# Substitutions in a minibinder against an Aeromonas DUF2787 protein

The target is a DUF2787 family protein from Aeromonas.

Target sequence: MTIPFIQEGLPLPVGAPLMALLSQALHQQDINLAEHQHIVFNFLNLNYHPLKGGYHPVEIQIARQEAGWQIETIRDLCYAGYHKMCGLEPELAFDFANLRFEHIYLGELEREEASDLYRLWERNFCAYHAIGAYQLTLQLDASYVSTH

Starting minibinder: MSEAAEELLEEVKRRMREHYERLAEELGEEKARKLLRRMLEGYLRRFEEAFEEHGGKPGKAVVEAARESSAGGFDDVDAILRLN

Predicted starting complex, target first:
Amino acid sequence: MTIPFIQEGLPLPVGAPLMALLSQALHQQDINLAEHQHIVFNFLNLNYHPLKGGYHPVEIQIARQEAGWQIETIRDLCYAGYHKMCGLEPELAFDFANLRFEHIYLGELEREEASDLYRLWERNFCAYHAIGAYQLTLQLDASYVSTH
Amino acid sequence: MSEAAEELLEEVKRRMREHYERLAEELGEEKARKLLRRMLEGYLRRFEEAFEEHGGKPGKAVVEAARESSAGGFDDVDAILRLN
């Protein structure tokens, strides 16, 4: 089963590998898309550590629209700052709903920069998923909490 | 420069090298070098802000030393990458 993602009008080069990855994840969890309006994917590696590093947590939000499912946000999270004493913060944030793209050290990104970093991010994320780097949890129609 | 300051500076260099390697693979060396400079300035700014929150004056000296190194060396990615 595949998620009918809306691909027309996407401002960044979201590729088939990511869409297939998300569709396969929902299929493996036996999720009935017809019953849901909003899905949050949380990809986690339990060994990710402020000092030792590792695979960043990834949050992907999708929502049902009239023509199919829309990717709303993609966030790649990291421990940042001095002593790594802060909690997780978005290192990369792709907000397709508001057309806002940010990198923690670069600030707001222009479209071409965002596309470049997105291609790098997607390639790496899909490769890490393929080698089993992540555990997945899903939130279905739950309240969405946004932090800035 | 103290031992703690040297360790912090080496961590900054290591992180910037890791960012450079990822960017250069995807975008080519020229774009990667331009982005690396901006990333380094952003990193140091956030580091200075977090350090002030925790009351560390020695951290300001380290940040100033890292920025002084970048005035001559961090604009030149080769200087950053020559860590051996």

Every structure here is a prediction, and each effect on binding is computed from those models rather than measured.

## Step 1: lysine in place of Arg38

Lysine in place of Arg38, in the binder's second helix, is predicted to be harmless. Both residues lie against the target's Leu106 and form a salt bridge with its Glu113, so either long, positive side chain seems to serve. The starting design remains the template.

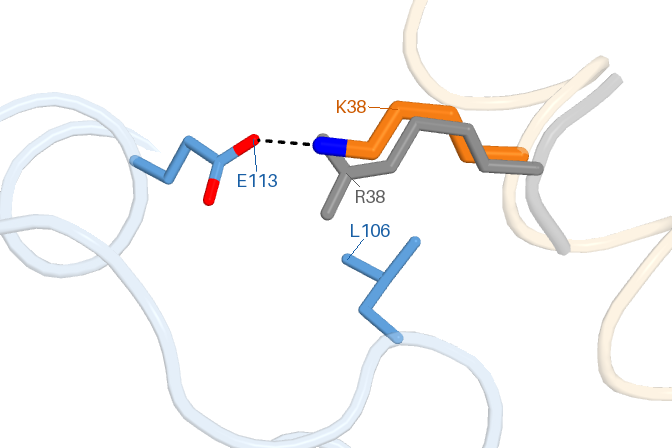
Lysine in place of Arg38 beside target Leu106 and Glu113, with the old side chain gray, the new one orange and target residues blue. These views use one predicted model apiece and draw its polar contacts as dashes; the text follows the consensus of the predictions, so the two can differ.

## Step 2: lysine in place of Arg15, arginine in place of Leu23

With lysine at 15 and arginine at 23, both in the first helix, the modelled interaction gets weaker. Arg15 had no steady contact, while Leu23 grazed the target's Leu117 and Leu120. The variant cannot be placed reliably, perhaps because a charge suits those greasy neighbours poorly. Neither substitution is kept.

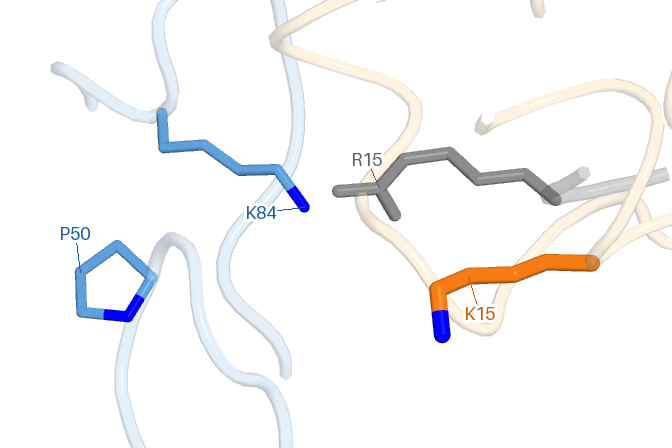
Lysine in place of Arg15, overlaid on the earlier pose near target Pro50 and Lys84.

## Step 3: methionine in place of Glu11

Methionine at 11, in the first helix, leaves predicted binding about level. Unlike the glutamate, it rests against the target's Leu51. Binder Arg14 also gains a hydrogen bond to that leucine's backbone, and binder Arg22 meets target Leu120. These additions bring no evident advantage, and Glu11 stays.

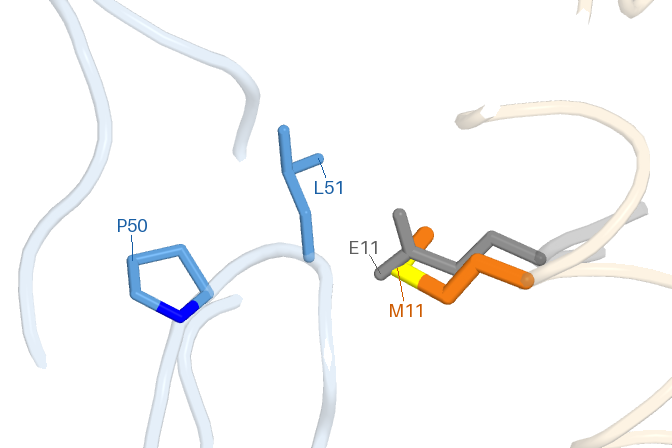
Methionine in place of Glu11 near target Pro50 and Leu51, with the old binder overlaid on the new pose.

## Step 4: lysine in place of His19

The prediction is much the same with lysine at 19, in the first helix. Histidine only brushed the target's Glu91 and Tyr105, whereas lysine forms a salt bridge with Glu91. The binder shifts, however: its Leu23 settles on target Leu120 while its Leu8 leaves target Tyr82. Gains and losses may cancel, and the template is unchanged.

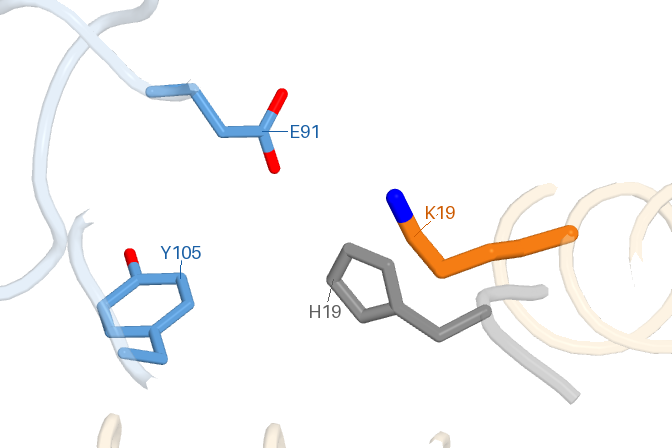
Lysine in place of His19, with target Glu91 and Tyr105.

## Step 5: methionine in place of Leu23, glutamate in place of Leu27

Methionine at 23 together with glutamate at 27 is expected to hurt binding. Leu27 lay against the target's Asp116, so glutamate there could bring negative charges together. With no dependable pose, its effect cannot be separated from the methionine's. Both leucines stay.

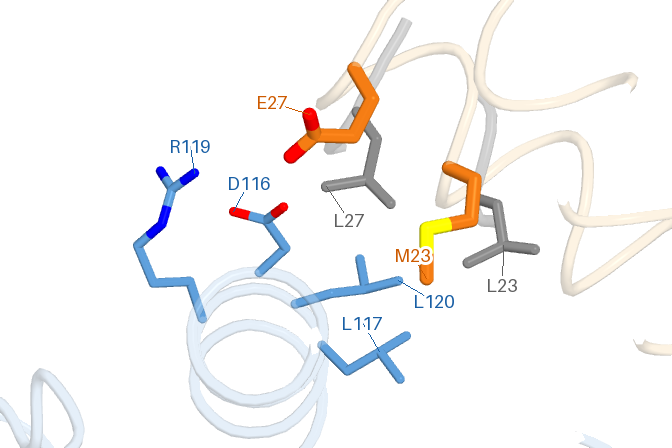
Glutamate in place of Leu27 and methionine in place of Leu23, with target Asp116, Leu117, Arg119 and Leu120.

## Step 6: glutamine in place of Glu11, tyrosine in place of Met39

Glutamine at 11 and tyrosine at 39 make little predicted difference. The glutamine just reaches the target's His83. In the second helix, Met39 touched target His103 and Leu106, and tyrosine touches His103 and Tyr105 instead. This looks like an even trade, and it is not adopted.

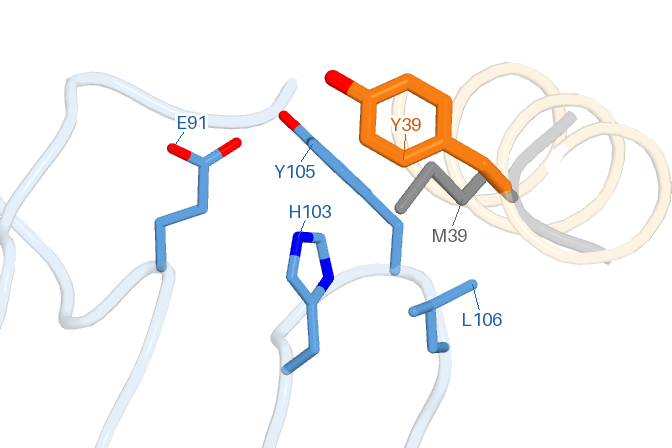
Tyrosine in place of Met39, with target Glu91, His103, Tyr105 and Leu106.

## Step 7: glutamate in place of Arg38, aspartate in place of Glu48

A binder with glutamate at 38 and aspartate at 48 comes out behind in the prediction. Its placement is uncertain, but Glu48 had no steady contact to lose. The likelier cause is the charge reversal at 38, which would repel the target's Glu113. The pair is dropped.

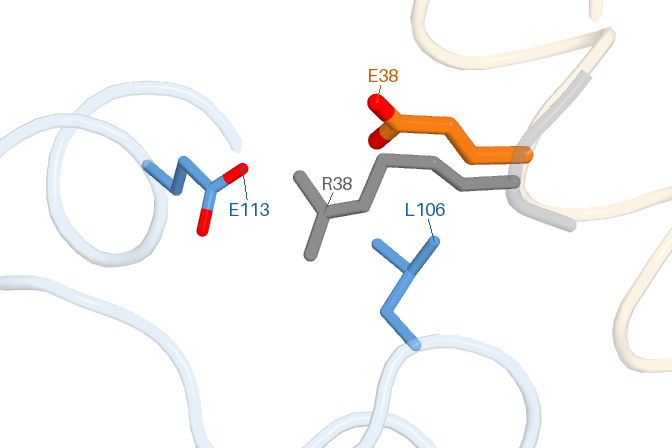
Glutamate in place of Arg38, with target Leu106 and Glu113.

## Step 8: lysine in place of Arg15, glutamate in place of Phe51

With lysine at 15 and glutamate at 51, the modelled interaction gets stronger. The lysine only skims the target's Tyr79. In the second helix, glutamate preserves Phe51's contact with target Tyr82 and adds a hydrogen bond to it. That bond is a plausible cause, though neither substitution is tested alone. This variant becomes the template.

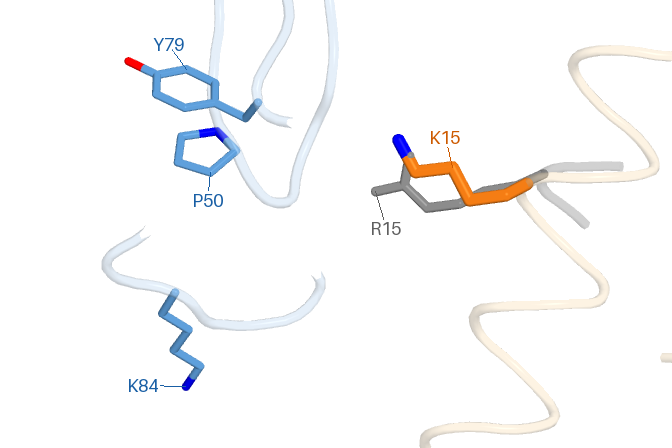
Lysine in place of Arg15, with target Pro50, Tyr79 and Lys84.

## Step 9: arginine in place of Glu6

Arginine at 6 has no clear effect on predicted binding. Neither side chain makes steady contact with the target from this early part of the first helix, which probably explains why reversing the charge matters so little. Glu6 stays.

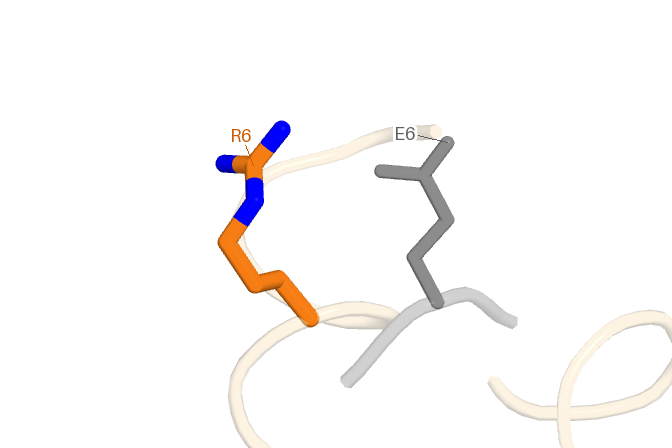
Arginine in place of Glu6, with no target residue near enough to draw.

## Step 10: methionine in place of Leu27, histidine in place of Arg38

Methionine at 27 with histidine at 38 is expected to reduce affinity sharply. No reliable pose emerges. Histidine is shorter than arginine and mostly uncharged, so it would probably lose the salt bridge to target Glu113, while methionine may disturb the fit against target Asp116. Both are discarded.

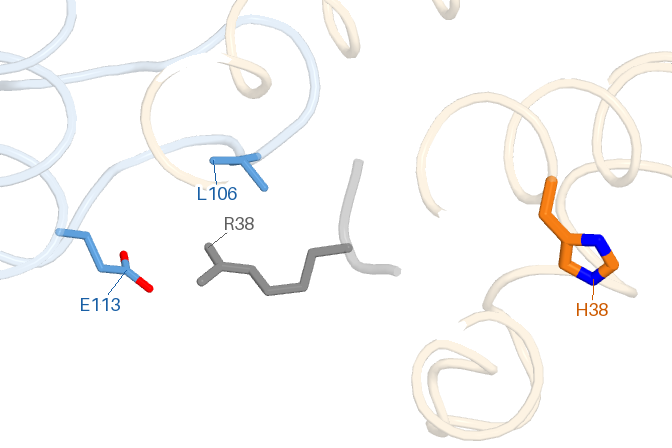
Histidine in place of Arg38, overlaid on the earlier pose beside target Leu106 and Glu113.

## Step 11: alanine in place of Arg22

Alanine at 22, in the first helix, proves harmless in the prediction. The template's arginine forms a salt bridge with target Glu91, whereas alanine touches target Leu120. That bridge appears dispensable, but without a gain Arg22 is retained.

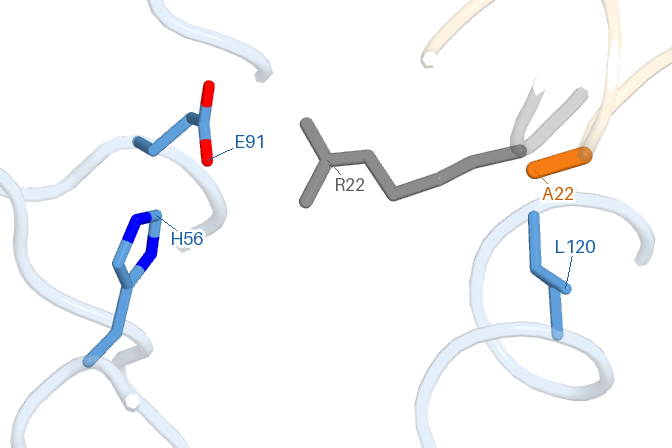
Alanine in place of Arg22, with target His56, Glu91 and Leu120.

## Step 12: valine in place of Gly42, leucine in place of Arg46

The modelled interaction gets much weaker with valine at 42 and leucine at 46, both in the second helix. Gly42 sat just against the target's Tyr105, while Arg46 paired with its Glu89 and lay along Ile104 and Tyr105. Leucine cannot form that salt bridge, and valine may crowd the tyrosine. The uncertain pose leaves both explanations open, and the template stands.

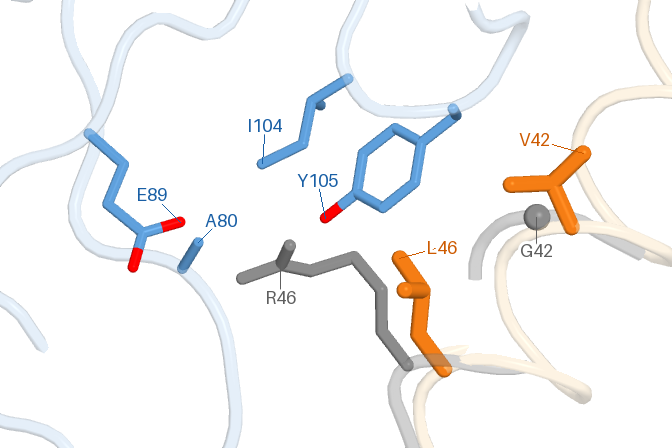
Leucine in place of Arg46 and valine in place of Gly42, with target Ala80, Glu89, Ile104 and Tyr105.

## Step 13: tyrosine in place of His19, arginine in place of Glu64

Tyrosine at 19 and arginine at 64 are together predicted to be helpful. Where histidine made only glancing contact, tyrosine nestles against the target's Glu91, His103 and Tyr105 and hydrogen bonds to Glu91 and His103. Position 64, in the third helix, has no steady contact either way, so tyrosine is the likelier contributor. Both enter the template.

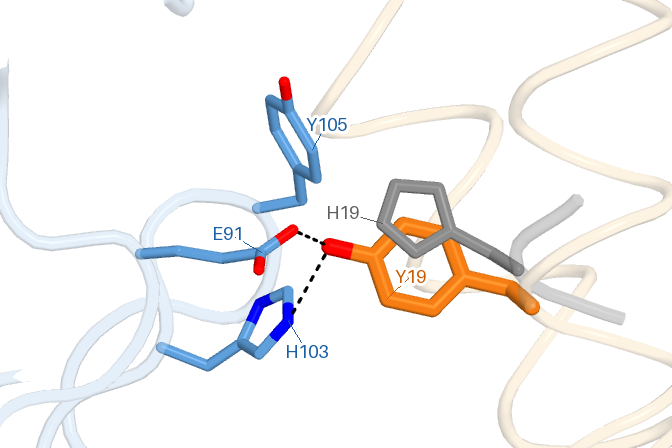
Tyrosine in place of His19, with target Glu91, His103 and Tyr105.

## Step 14: tryptophan in place of Glu11, glutamate in place of Arg14, phenylalanine in place of Tyr19

Tryptophan at 11, glutamate at 14 and phenylalanine at 19 come out behind in the prediction. The tryptophan grazes target Gly81, and position 14 remains without steady contact. Phenylalanine, lacking the hydroxyl, loses tyrosine's hydrogen bonds and only brushes target His103, which may explain the decline. Binder Met39 also leaves target Leu106, although binder Arg38 gains a hydrogen bond to that residue's backbone. None is kept.

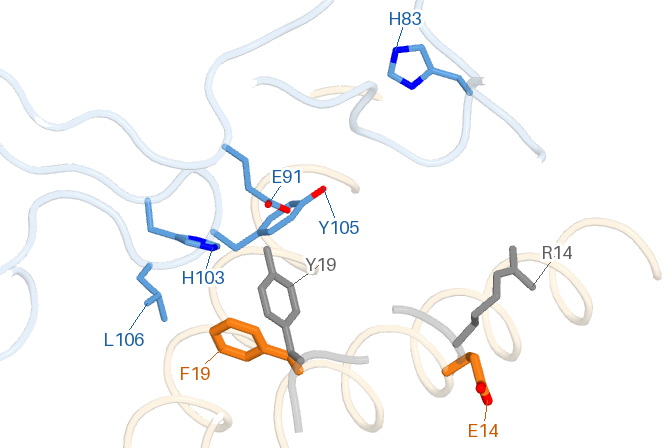
Phenylalanine in place of Tyr19 and glutamate in place of Arg14, with target His83, Glu91, His103, Tyr105 and Leu106.

## Step 15: leucine in place of Phe47

Leucine at 47, in the second helix, is expected to enhance affinity. Both side chains press against the target's Tyr82, and binder Arg14 now sits near the like-charged target Lys84, so the contacts do not explain the gain. The smaller residue may simply fit better. Leu47 joins the template.

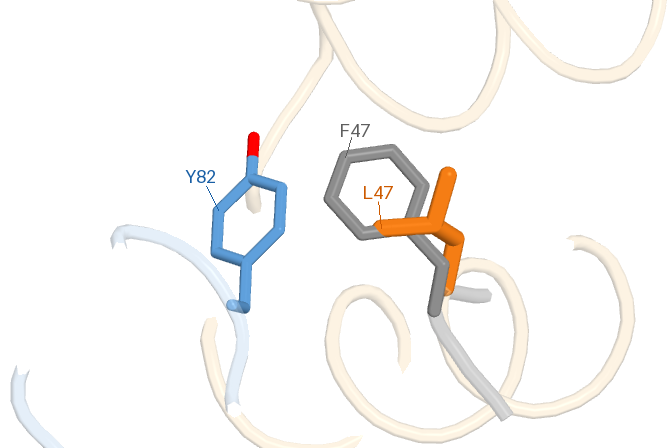
Leucine in place of Phe47, with target Tyr82.

## Step 16: phenylalanine in place of Leu23, aspartate in place of Pro58

Predicted binding holds steady with phenylalanine at 23 and aspartate at 58. The ring contacts target Leu117 and Leu120 more fully, while position 58, in the third helix, still only skims target Tyr82. Binder Arg38 gains a hydrogen bond to the backbone of target Leu106, and binder Arg14 leaves target Lys84, but binder Tyr19 loses its bond to target His103. The template does not change.

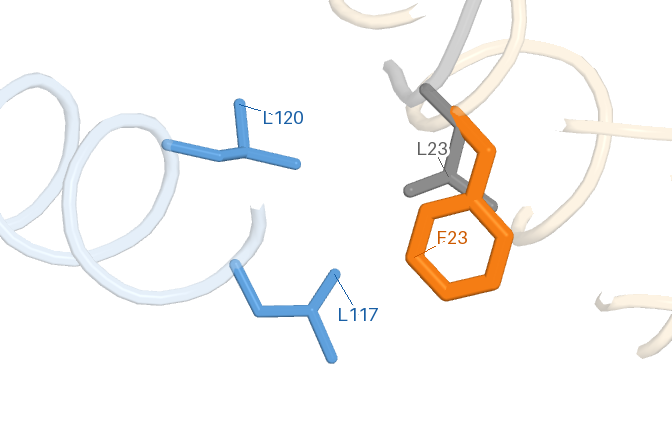
Phenylalanine in place of Leu23, with target Leu117 and Leu120.

## Step 17: glutamine in place of Tyr19, tryptophan in place of Gly42

Glutamine at 19 with tryptophan at 42 is predicted to be very harmful. The binder has no convincing placement. Glutamine removes the ring that fitted among target Glu91, His103 and Tyr105, and tryptophan adds bulk beside Tyr105. Either could be responsible, and neither is carried forward.

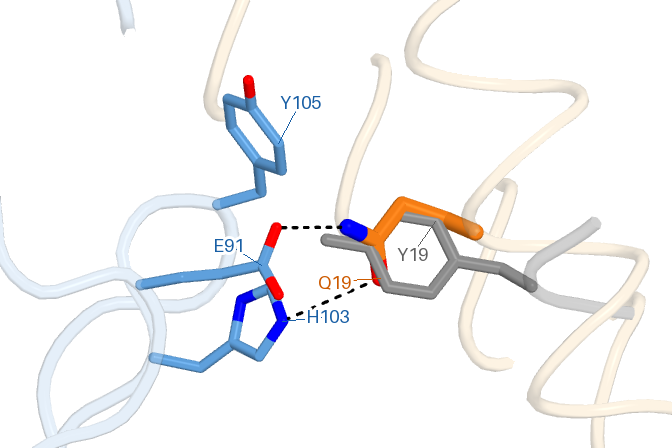
Glutamine in place of Tyr19, with target Glu91, His103 and Tyr105.

## Step 18: lysine in place of Arg46, valine in place of Gly59

Lysine at 46 and valine at 59 finish roughly even with the template in the prediction. Lysine preserves the salt bridge to target Glu89 and the contacts with Ile104 and Tyr105, suggesting that length and charge are what count. Valine, in the third helix, meets target Tyr82 more closely than glycine did. The template is retained.

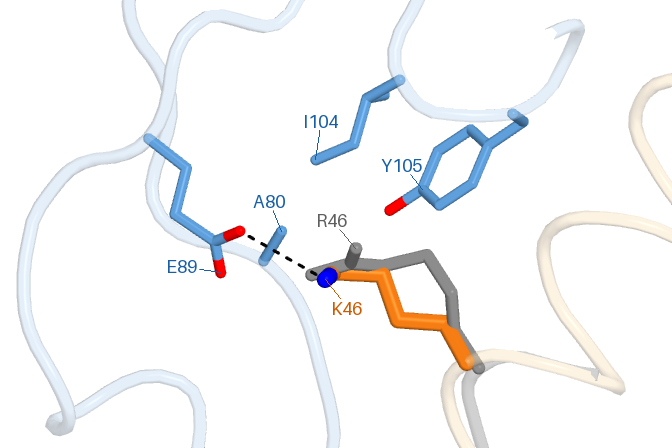
Lysine in place of Arg46, with target Ala80, Glu89, Ile104 and Tyr105.

## Step 19: valine in place of Leu36, aspartate in place of Pro58, serine in place of Asp76

Valine at 36, aspartate at 58 and serine at 76 are expected to help binding. Positions 36 and 76, in the second and fourth helices, have no steady target contact, and 58 still only grazes target Tyr82. Binder Arg14 moves away from target Lys84, possibly easing repulsion, but that also happened in step 16 without a net gain. The cause remains unclear, and all three are kept.

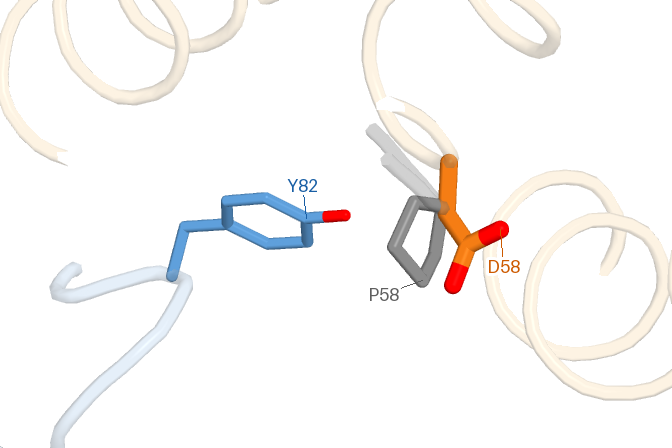
Aspartate in place of Pro58, with target Tyr82.

## The resulting design

The step 19 variant is the best overall, far ahead of the start in predicted binding and with a confidently modelled interface. It carries Lys15, Tyr19, Val36, Leu47, Glu51, Asp58, Arg64 and Ser76.

Final sequence: MSEAAEELLEEVKRKMREYYERLAEELGEEKARKLVRRMLEGYLRRLEEAEEEHGGKDGKAVVRAARESSAGGFDSVDAILRLN

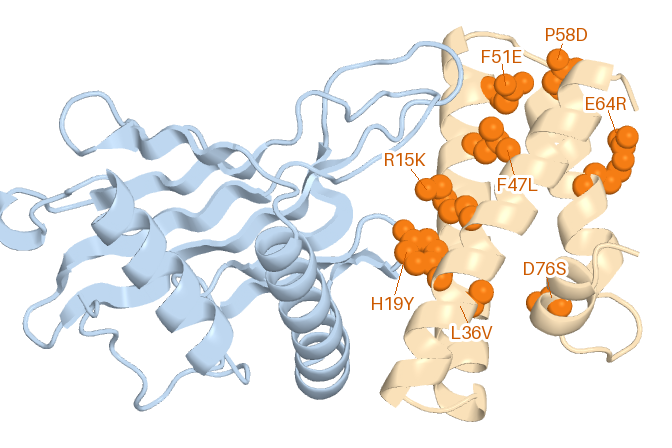
The final complex, with the target pale blue, the binder pale orange and side chains that differ from the start as orange spheres.

## What this target wants

The predictions favor tyrosine at binder position 19, offering both a ring and a hydroxyl to the patch formed by target Glu91, His103 and Tyr105. Binder Met39 and Tyr43 also cover Tyr105. Positions 38 and 46 suit arginine or lysine, which reach target Glu113 and Glu89 while lying along nonpolar neighbours. Further salt bridges link binder Glu26 to target Arg119 and Arg123, and binder Lys31 to target Glu112 and Asp116, though these positions are never varied.

Around target Tyr82, the models favor leucine over phenylalanine at binder 47, alongside Leu8, Ala50 and a backbone hydrogen bond from Gly59. Binder Glu51 also touches this tyrosine, and in the final model it hydrogen bonds to target His83. Leucine or phenylalanine suits binder 23, facing target Leu120.

The predictions argue against removing the positive charge at binder 38 or 46, enlarging Gly42, replacing Leu27, putting a charge at 23, or exchanging Tyr19 for phenylalanine or glutamine. Each of these warnings comes from combined substitutions, so each is an inference.